User: The target is a polyketide cyclase/dehydrase from Bacteroidota: MQNSIVLLLTLMLMSSFGSAQSNTHFSHTLETAASPEKIWQIWSDVPNWNQWDEGLKSAELKGAFALNAAGVLIPDKGPKSKFRITNLKAGHSYTFKTKLPLGALHVKRFLEVKQGRTFFTHEVWFTGVSKGIFGNALGKNYRKILPGVMGKIKTIAEH

The starting minibinder is: PNYFQIALEFAEAGDKEAMYDYFSEEYQYNYDNDDDYDYDDDDDEDLDDLILQIAFVIALALILAQ

The two are predicted to dock like this:
Amino acid sequence: MQNSIVLLLTLMLMSSFGSAQSNTHFSHTLETAASPEKIWQIWSDVPNWNQWDEGLKSAELKGAFALNAAGVLIPDKGPKSKFRITNLKAGHSYTFKTKLPLGALHVKRFLEVKQGRTFFTHEVWFTGVSKGIFGNALGKNYRKILPGVMGKIKTIAEH
Amino acid sequence: PNYFQIALEFAEAGDKEAMYDYFSEEYQYNYDNDDDYDYDDDDDEDLDDLILQIAFVIALALILAQ
Repeated sequence: MQNSIVLLLTLMLMSSFGSAQSNTHFSHTLETAASPEKIWQIWSDVPNWNQWDEGLKSAELKGAFALNAAGVLIPDKGPKSKFRITNLKAGHSYTFKTKLPLGALHVKRFLEVKQGRTFFTHEVWFTGVSKGIFGNALGKNYRKILPGVMGKIKTIAEH
Repeated sequence: PNYFQIALEFAEAGDKEAMYDYFSEEYQYNYDNDDDYDYDDDDDEDLDDLILQIAFVIALALILAQ
């Protein structure tokens, strides 16, 4: 009886940490003193993504920052890629998708206001049969640099 | 081109950057104008495109296993 209660509490604690991150699905969250509107302004300013998105030489969006808008990412190293905004809640969140061979890369960015405190999250995941391969080839490094990328956004937003 | 043979050659050489550049260009990761190669009227199940994608993933997997 005592062992069953300890096991149940242990399982509940493991469930609380059960959102384990991997190279195929990861996220990072920062608190900022900046307004959520300022974070949204930085995120939606695609031509200036290279100021904080490490490894990015330039980015372009065709037209307005809107659902189904298409764009181009030019990395410092490697080929250009196309992306499309696949989900958008203005002032709150968006997702964009980049096709990969037999799969895709997804990036979601969203705001949360908790008890008057502003938090912003970048979430990254791979889909398709190739997700394990590209999680290793691309996701491993992206996961490593993501806190620094978001730290640059925080610095820009707070000055 | 025989994409599986090309993938084996890249895996043997171990040159990940050259492999990625080759297969990315063949797969058209490179920027292209939106009006080019729009497949609205084409069959999405082009066997050559599928073979290319499979070969790309295989080449990458083999290099990463080294």

All structures and binding outcomes here are computational estimates, and none has been measured.

Do the binder edits Y29→W, N30→W, Y31→I and V57→W reduce affinity for the target?

Advisor: Yes, predicted affinity falls sharply, so the start remains the reference, the best design so far. Of the edited residues, only V57 has steady contacts beforehand, with target P101, L102, S130 and I133. The new design has no reliable pose. Tryptophan may be too bulky for that patch, though the other edits could contribute.

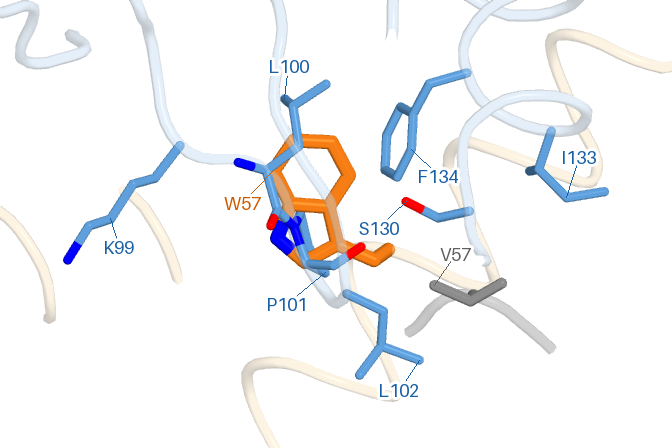
V57→W laid onto the reference pose near target P101, L102 and I133, with the old side chain gray, the new one orange and target residues blue. Only one of the repeated predictions is pictured each time, with dashes for its possible hydrogen bonds; the discussion ignores those that don't recur across predictions.

User: Give me a call on Q28→E, Y31→V, E45→Y and F56→Y: keep, cut, or indifferent?

Advisor: Keep; predicted binding improves, and this becomes the reference. The pose shifts, and two previously idle positions engage: E28 meets target P79, while V31 rests against target K82 and hydrogen-bonds to it through the backbone. Binder D32 and D34 gain bonds to target K80 and K82, respectively. Position 56 stays on target P101 and position 45 stays free. No single edit can take the credit.

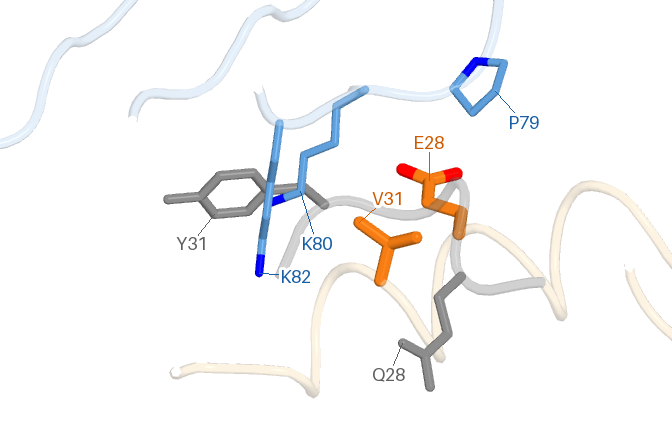
Y31→V and Q28→E beside target P79, K80 and K82, with the old binder laid onto the new pose.

User: Can you tell me how binding shifts, if at all, with E28→L, Y39→E, Q53→W and Y56→D?

Advisor: It shifts far downward in the prediction. In the reference, E28 touches target P79, Y39 touches target R84, Y56 touches target P101, and Q53 hydrogen-bonds to the backbone of target L102. With all of them changed, no dependable pose emerges, so the cause cannot be narrowed down.

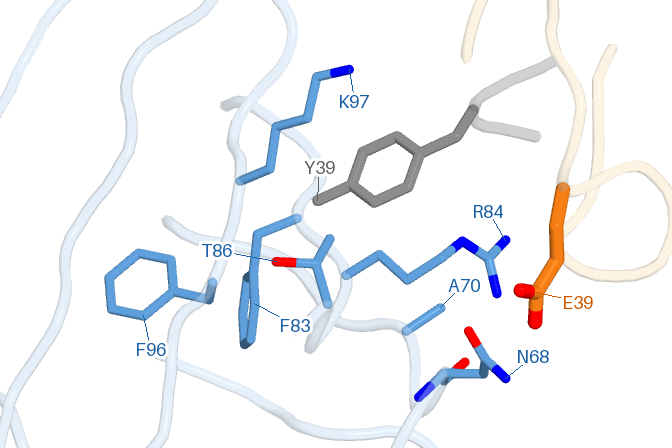
Y39→E laid onto the reference pose near target F83, R84 and K97.

User: Is the design with only V57→Y predicted to be the better binder?

Advisor: No, it is predicted to be far worse. Valine nestles among target P101, L102, S130 and I133, whereas tyrosine leaves the binder without a settled pose. This mostly nonpolar patch probably has room for a compact side chain but not an aromatic ring.

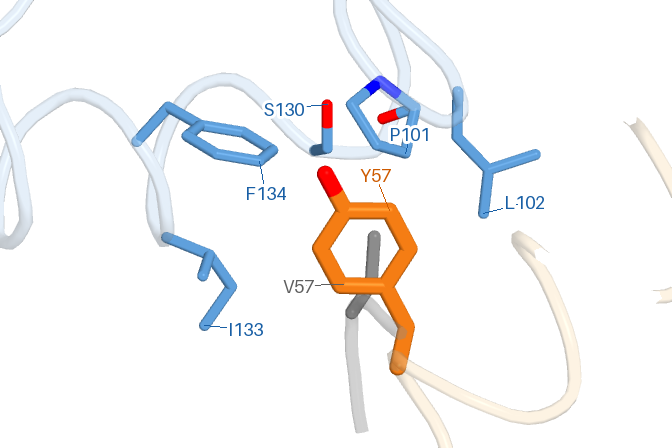
V57→Y laid onto the reference pose among target P101, L102, S130 and I133.

User: Is the design with Y27→R, D32→N, D38→M and D41→A worth pursuing?

Advisor: No, it is expected to bind much worse. Position 27 loses target P101, and position 32 trades a salt bridge with target K80 for a hydrogen bond to target K82. Faint loop contacts with target R84 and K99 vanish, as does V31's hold on target K82. Removing acids while adding arginine may suit this lysine-rich surface poorly.

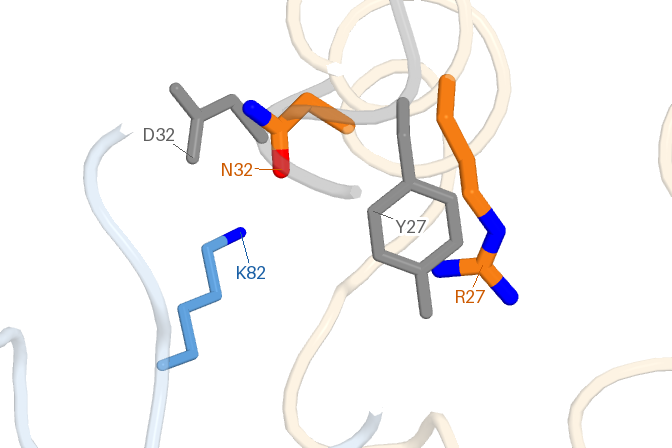
D32→N and Y27→R with target K82, the old binder laid onto the new pose.

User: Does D38→H reduce affinity?

Advisor: No, predicted affinity seems steady, and the reference stands. Aspartate only grazes target R84, while histidine makes a backbone hydrogen bond to target K99. An added bond in a loop need not bring a net gain.

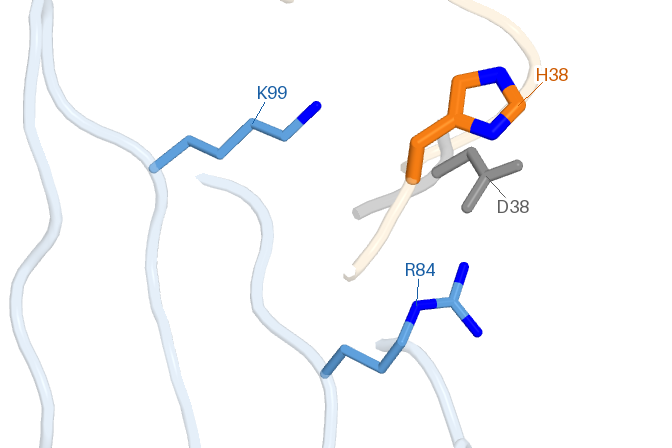
D38→H near target R84 and K99.

User: What is your call on Q5→D, D15→N, V31→Y and D32→A?

Advisor: Indifferent; modelled binding is flat, so the edits are not kept. Y31 retains the backbone bond to target K82 and also reaches target S81 and K99, but A32 gives up the salt bridge to target K80. Gain and loss may cancel. Positions 5 and 15 make no lasting contact either way.

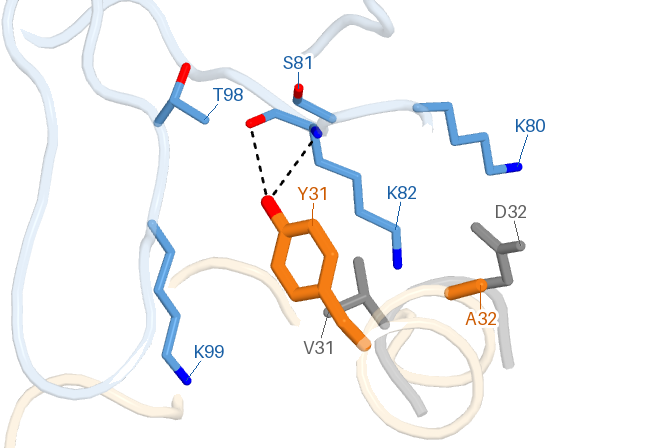
V31→Y and D32→A beside target K80, S81, K82 and K99.

User: How does binding shift, if at all, with Y27→L, Y39→F, L50→I and L60→Y?

Advisor: It is predicted to drop steeply. Position 27 loses target P101, position 60 loses target I133, and position 50 no longer brushes target L102. Position 39 extends from target R84 to K82 and F83 as well, but any benefit seems outweighed by the lost nonpolar packing.

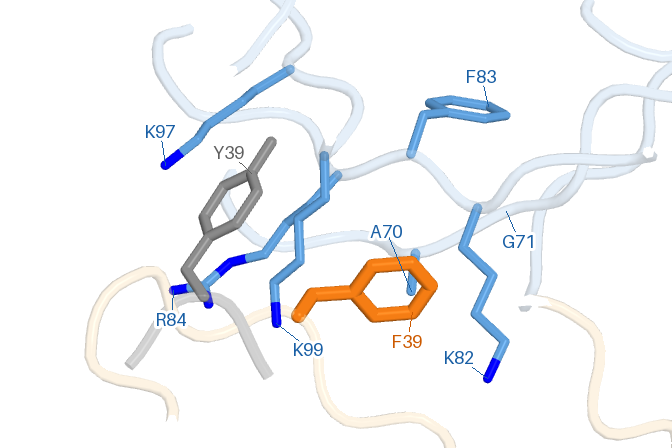
Y39→F near target K82, F83 and R84.

User: Is Y27→R alone predicted to give the better binder?

Advisor: No, it is predicted to be far worse. Tyrosine lies against target P101, which arginine only skims, and binder V31 and D34 lose their backbone bonds to target K82. Aromatic rings pair well with proline, and this pairing may hold the binder's second helix in place.

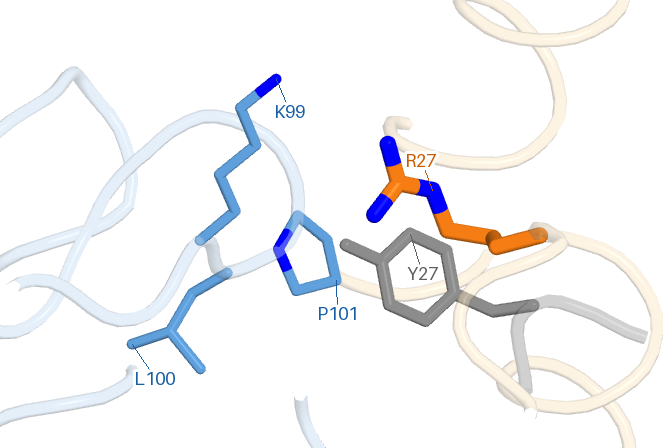
Y27→R near target K99, L100 and P101.

User: Are Y27→L, E28→H, I54→F and L60→V worth pursuing together?

Advisor: No, computed binding is worse. L27 hardly reaches target P101, H28 leaves target P79, and the shorter V60 loses target A137, while position 54 stays on target L102. The pose shifts and the backbone bonds to target K82 disappear, again consistent with a need for the ring at position 27.

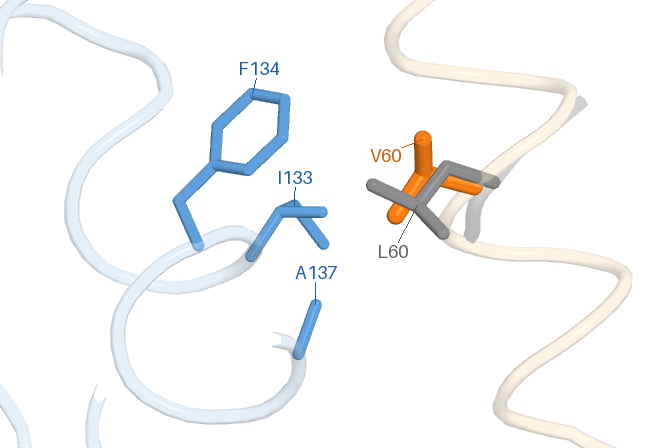
L60→V beside target I133, F134 and A137.

User: Does E28→Q reduce affinity?

Advisor: No, predicted affinity increases, making this the reference. The restored glutamine, in the second helix, keeps the contact with target P79 and adds a hydrogen bond to the backbone of target K80. Its amide can donate to a backbone carbonyl, which glutamate cannot, and that may explain the gain.

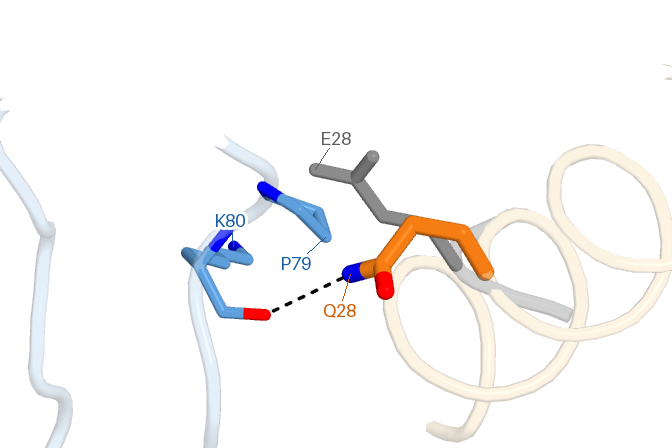
E28→Q beside target P79 and K80.

User: Keep, cut, or indifferent on D32→F?

Advisor: Cut; predicted binding worsens greatly. Aspartate sits against target K80, whereas phenylalanine moves onto target K82. Binder V31 loses its hold on that lysine and Q28 leaves target P79, suggesting that the ring displaces its neighbours.

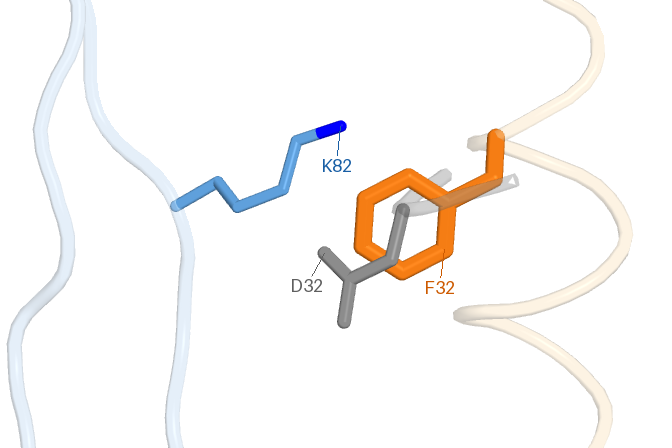
D32→F near target K82, with the old binder laid onto the new pose.

User: Can you say whether binding shifts with E9→K, A18→E, Q28→E and V31→Y?

Advisor: Modelled binding shifts far downward. E28 still bonds to the backbone of target K80 but leaves target P79. Y31 reaches target K99, yet both it and D34 lose their backbone bonds to target K82. Positions 9 and 18 stay out of contact. Undoing the favourable glutamine probably accounts for part of the drop.

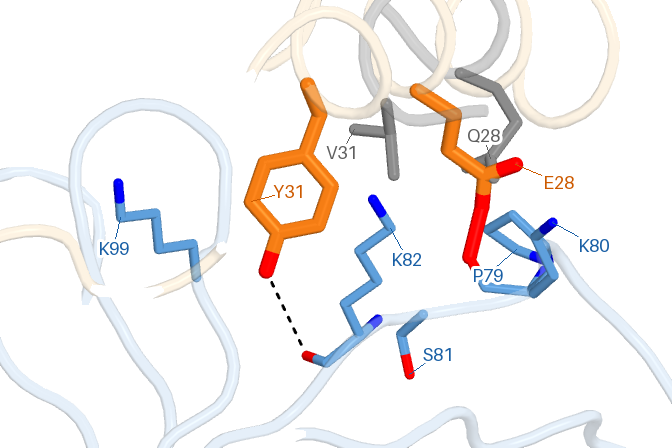
Q28→E and V31→Y near target P79, K80, K82 and K99.

User: Is the design with Y39→E and L60→M predicted to be the better binder?

Advisor: No, it is predicted to be much worse. Y39 lies across target A70, K82 and R84, while glutamate scarcely meets that arginine despite its opposite charge. M60 keeps target I133 and F134 but loses A137, and binder V57 slips off target I133. Lost packing at either site could be responsible.

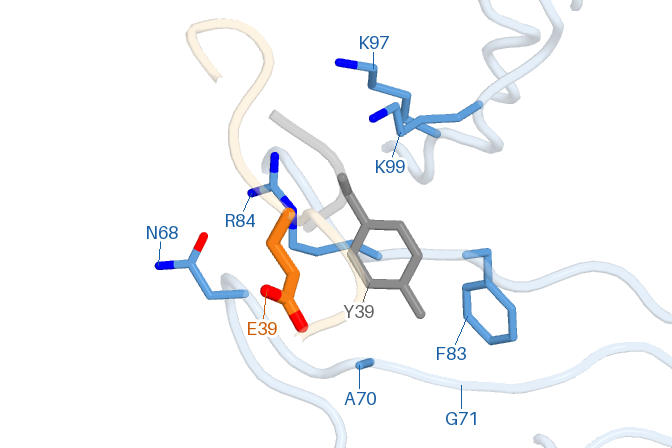
Y39→E near target A70, F83 and R84.

User: Is D32→M with Y39→F worth pursuing?

Advisor: No, it is expected to bind worse. F39 leaves target A70 but adds target F83, K97 and K99. M32 moves from target K80 to S81 and K82, and binder V31 stops packing there. That echoes D32→F, making methionine the likelier cause.

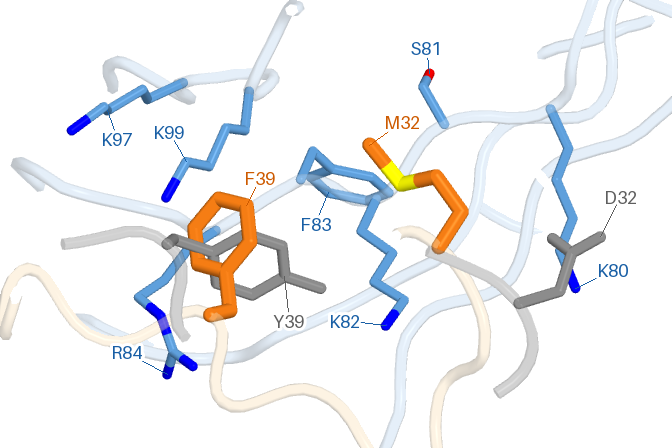
Y39→F and D32→M near target K80, K82, F83 and R84.

User: Does D38→G with Y39→F reduce affinity?

Advisor: No, predicted affinity rises, and this becomes the reference. Where tyrosine meets target A70, K82 and R84, phenylalanine spans target strand residues K82 to R84 and K97 to K99. G38 brushes target K97 and K99, whereas aspartate has no steady partner, and binder D35 gains salt bridges to target K62 and K82. Glycine's flexibility may help the loop seat the ring, though neither edit is tested alone.

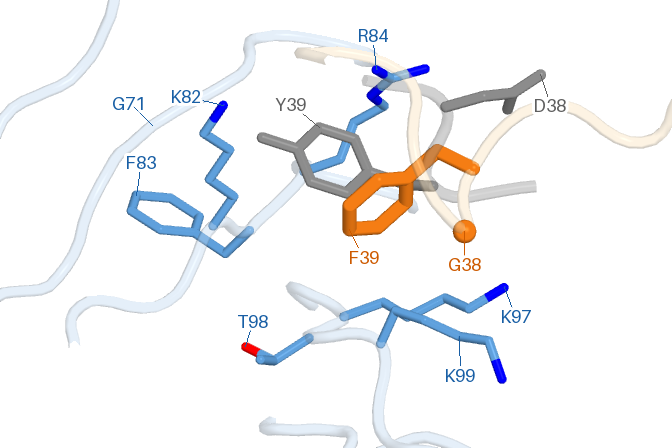
Y39→F and D38→G beside target K82 to R84 and K97 to K99.

User: Give me a call on F39→E with V57→G.

Advisor: Cut; computed binding is far worse, and no reliable pose remains. The edits remove both the ring lying across the target's strands and the valine between target L102 and I133. Glycine may also destabilise the binder's third helix.

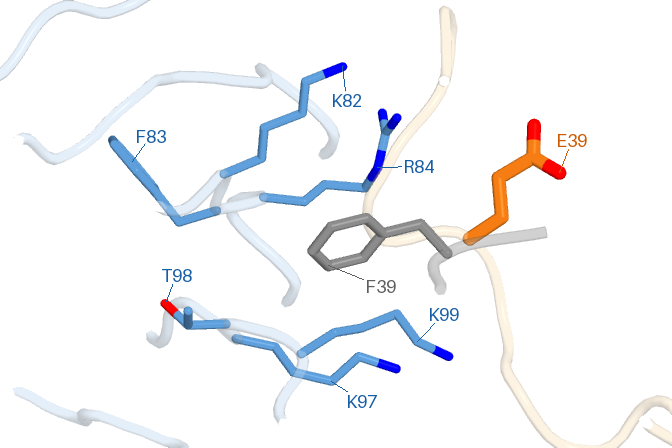
F39→E near target K82, R84, K97 and K99.

User: How does binding shift, if at all, with D32→Y and A61→I?

Advisor: It is predicted to fall sharply. I61 meets target I133 more fully than alanine does, but Y32 abandons target K80 for K82 and K99. The pose shifts and binder V31 loses target K82, so a large residue at position 32 again seems to displace its neighbour.

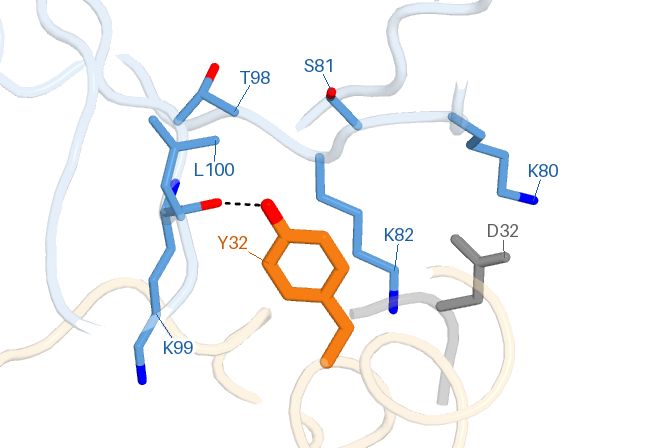
D32→Y near target K80, K82 and K99, with the old binder laid onto the new pose.

User: Which design is best overall?

Advisor: The one carrying Y31→V, D38→G, Y39→F, E45→Y and F56→Y, which has a confidently modelled interface and is predicted to bind far better than the start: PNYFQIALEFAEAGDKEAMYDYFSEEYQYNVDNDDDYGFDDDDDYDLDDLILQIAYVIALALILAQ

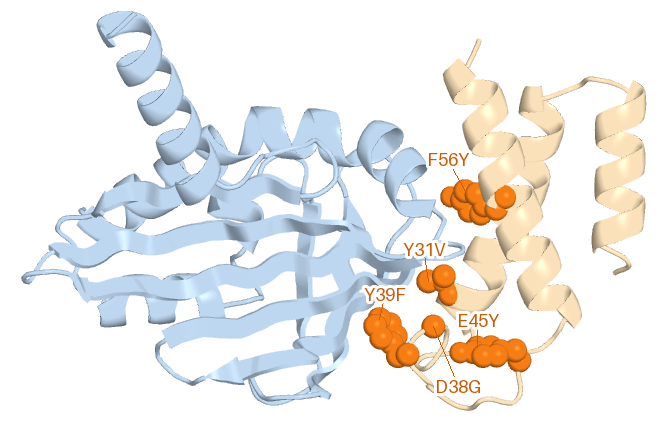
The final complex, with the target pale blue, the binder pale orange and side chains that differ from the start as orange spheres.

User: What does this target want from a binder?

Advisor: The predictions favour nonpolar packing from the third helix: a compact V57 against target P101, L102 and I133, and probably leucine at position 60 against target I133 and F134. Binder Q53 and Y56 also meet target P101, though neither is tested alone.

In the second helix, they favour an aromatic Y27 on target P101, an amide at Q28 for the backbone of target K80, a backbone bond from position 31 to target K82, and a small residue such as aspartate at position 32. In the loop, they favour G38 together with F39 across the target's strands, while the acidic D35 and D36 pair with target K62, K82 and R84.

They disfavour bulky aromatics at position 57, large side chains at 32 and losing the ring at 27. Glutamate at 39 also appears only in poor designs, always alongside other edits, which suggests that complementary charge is no substitute for packing there.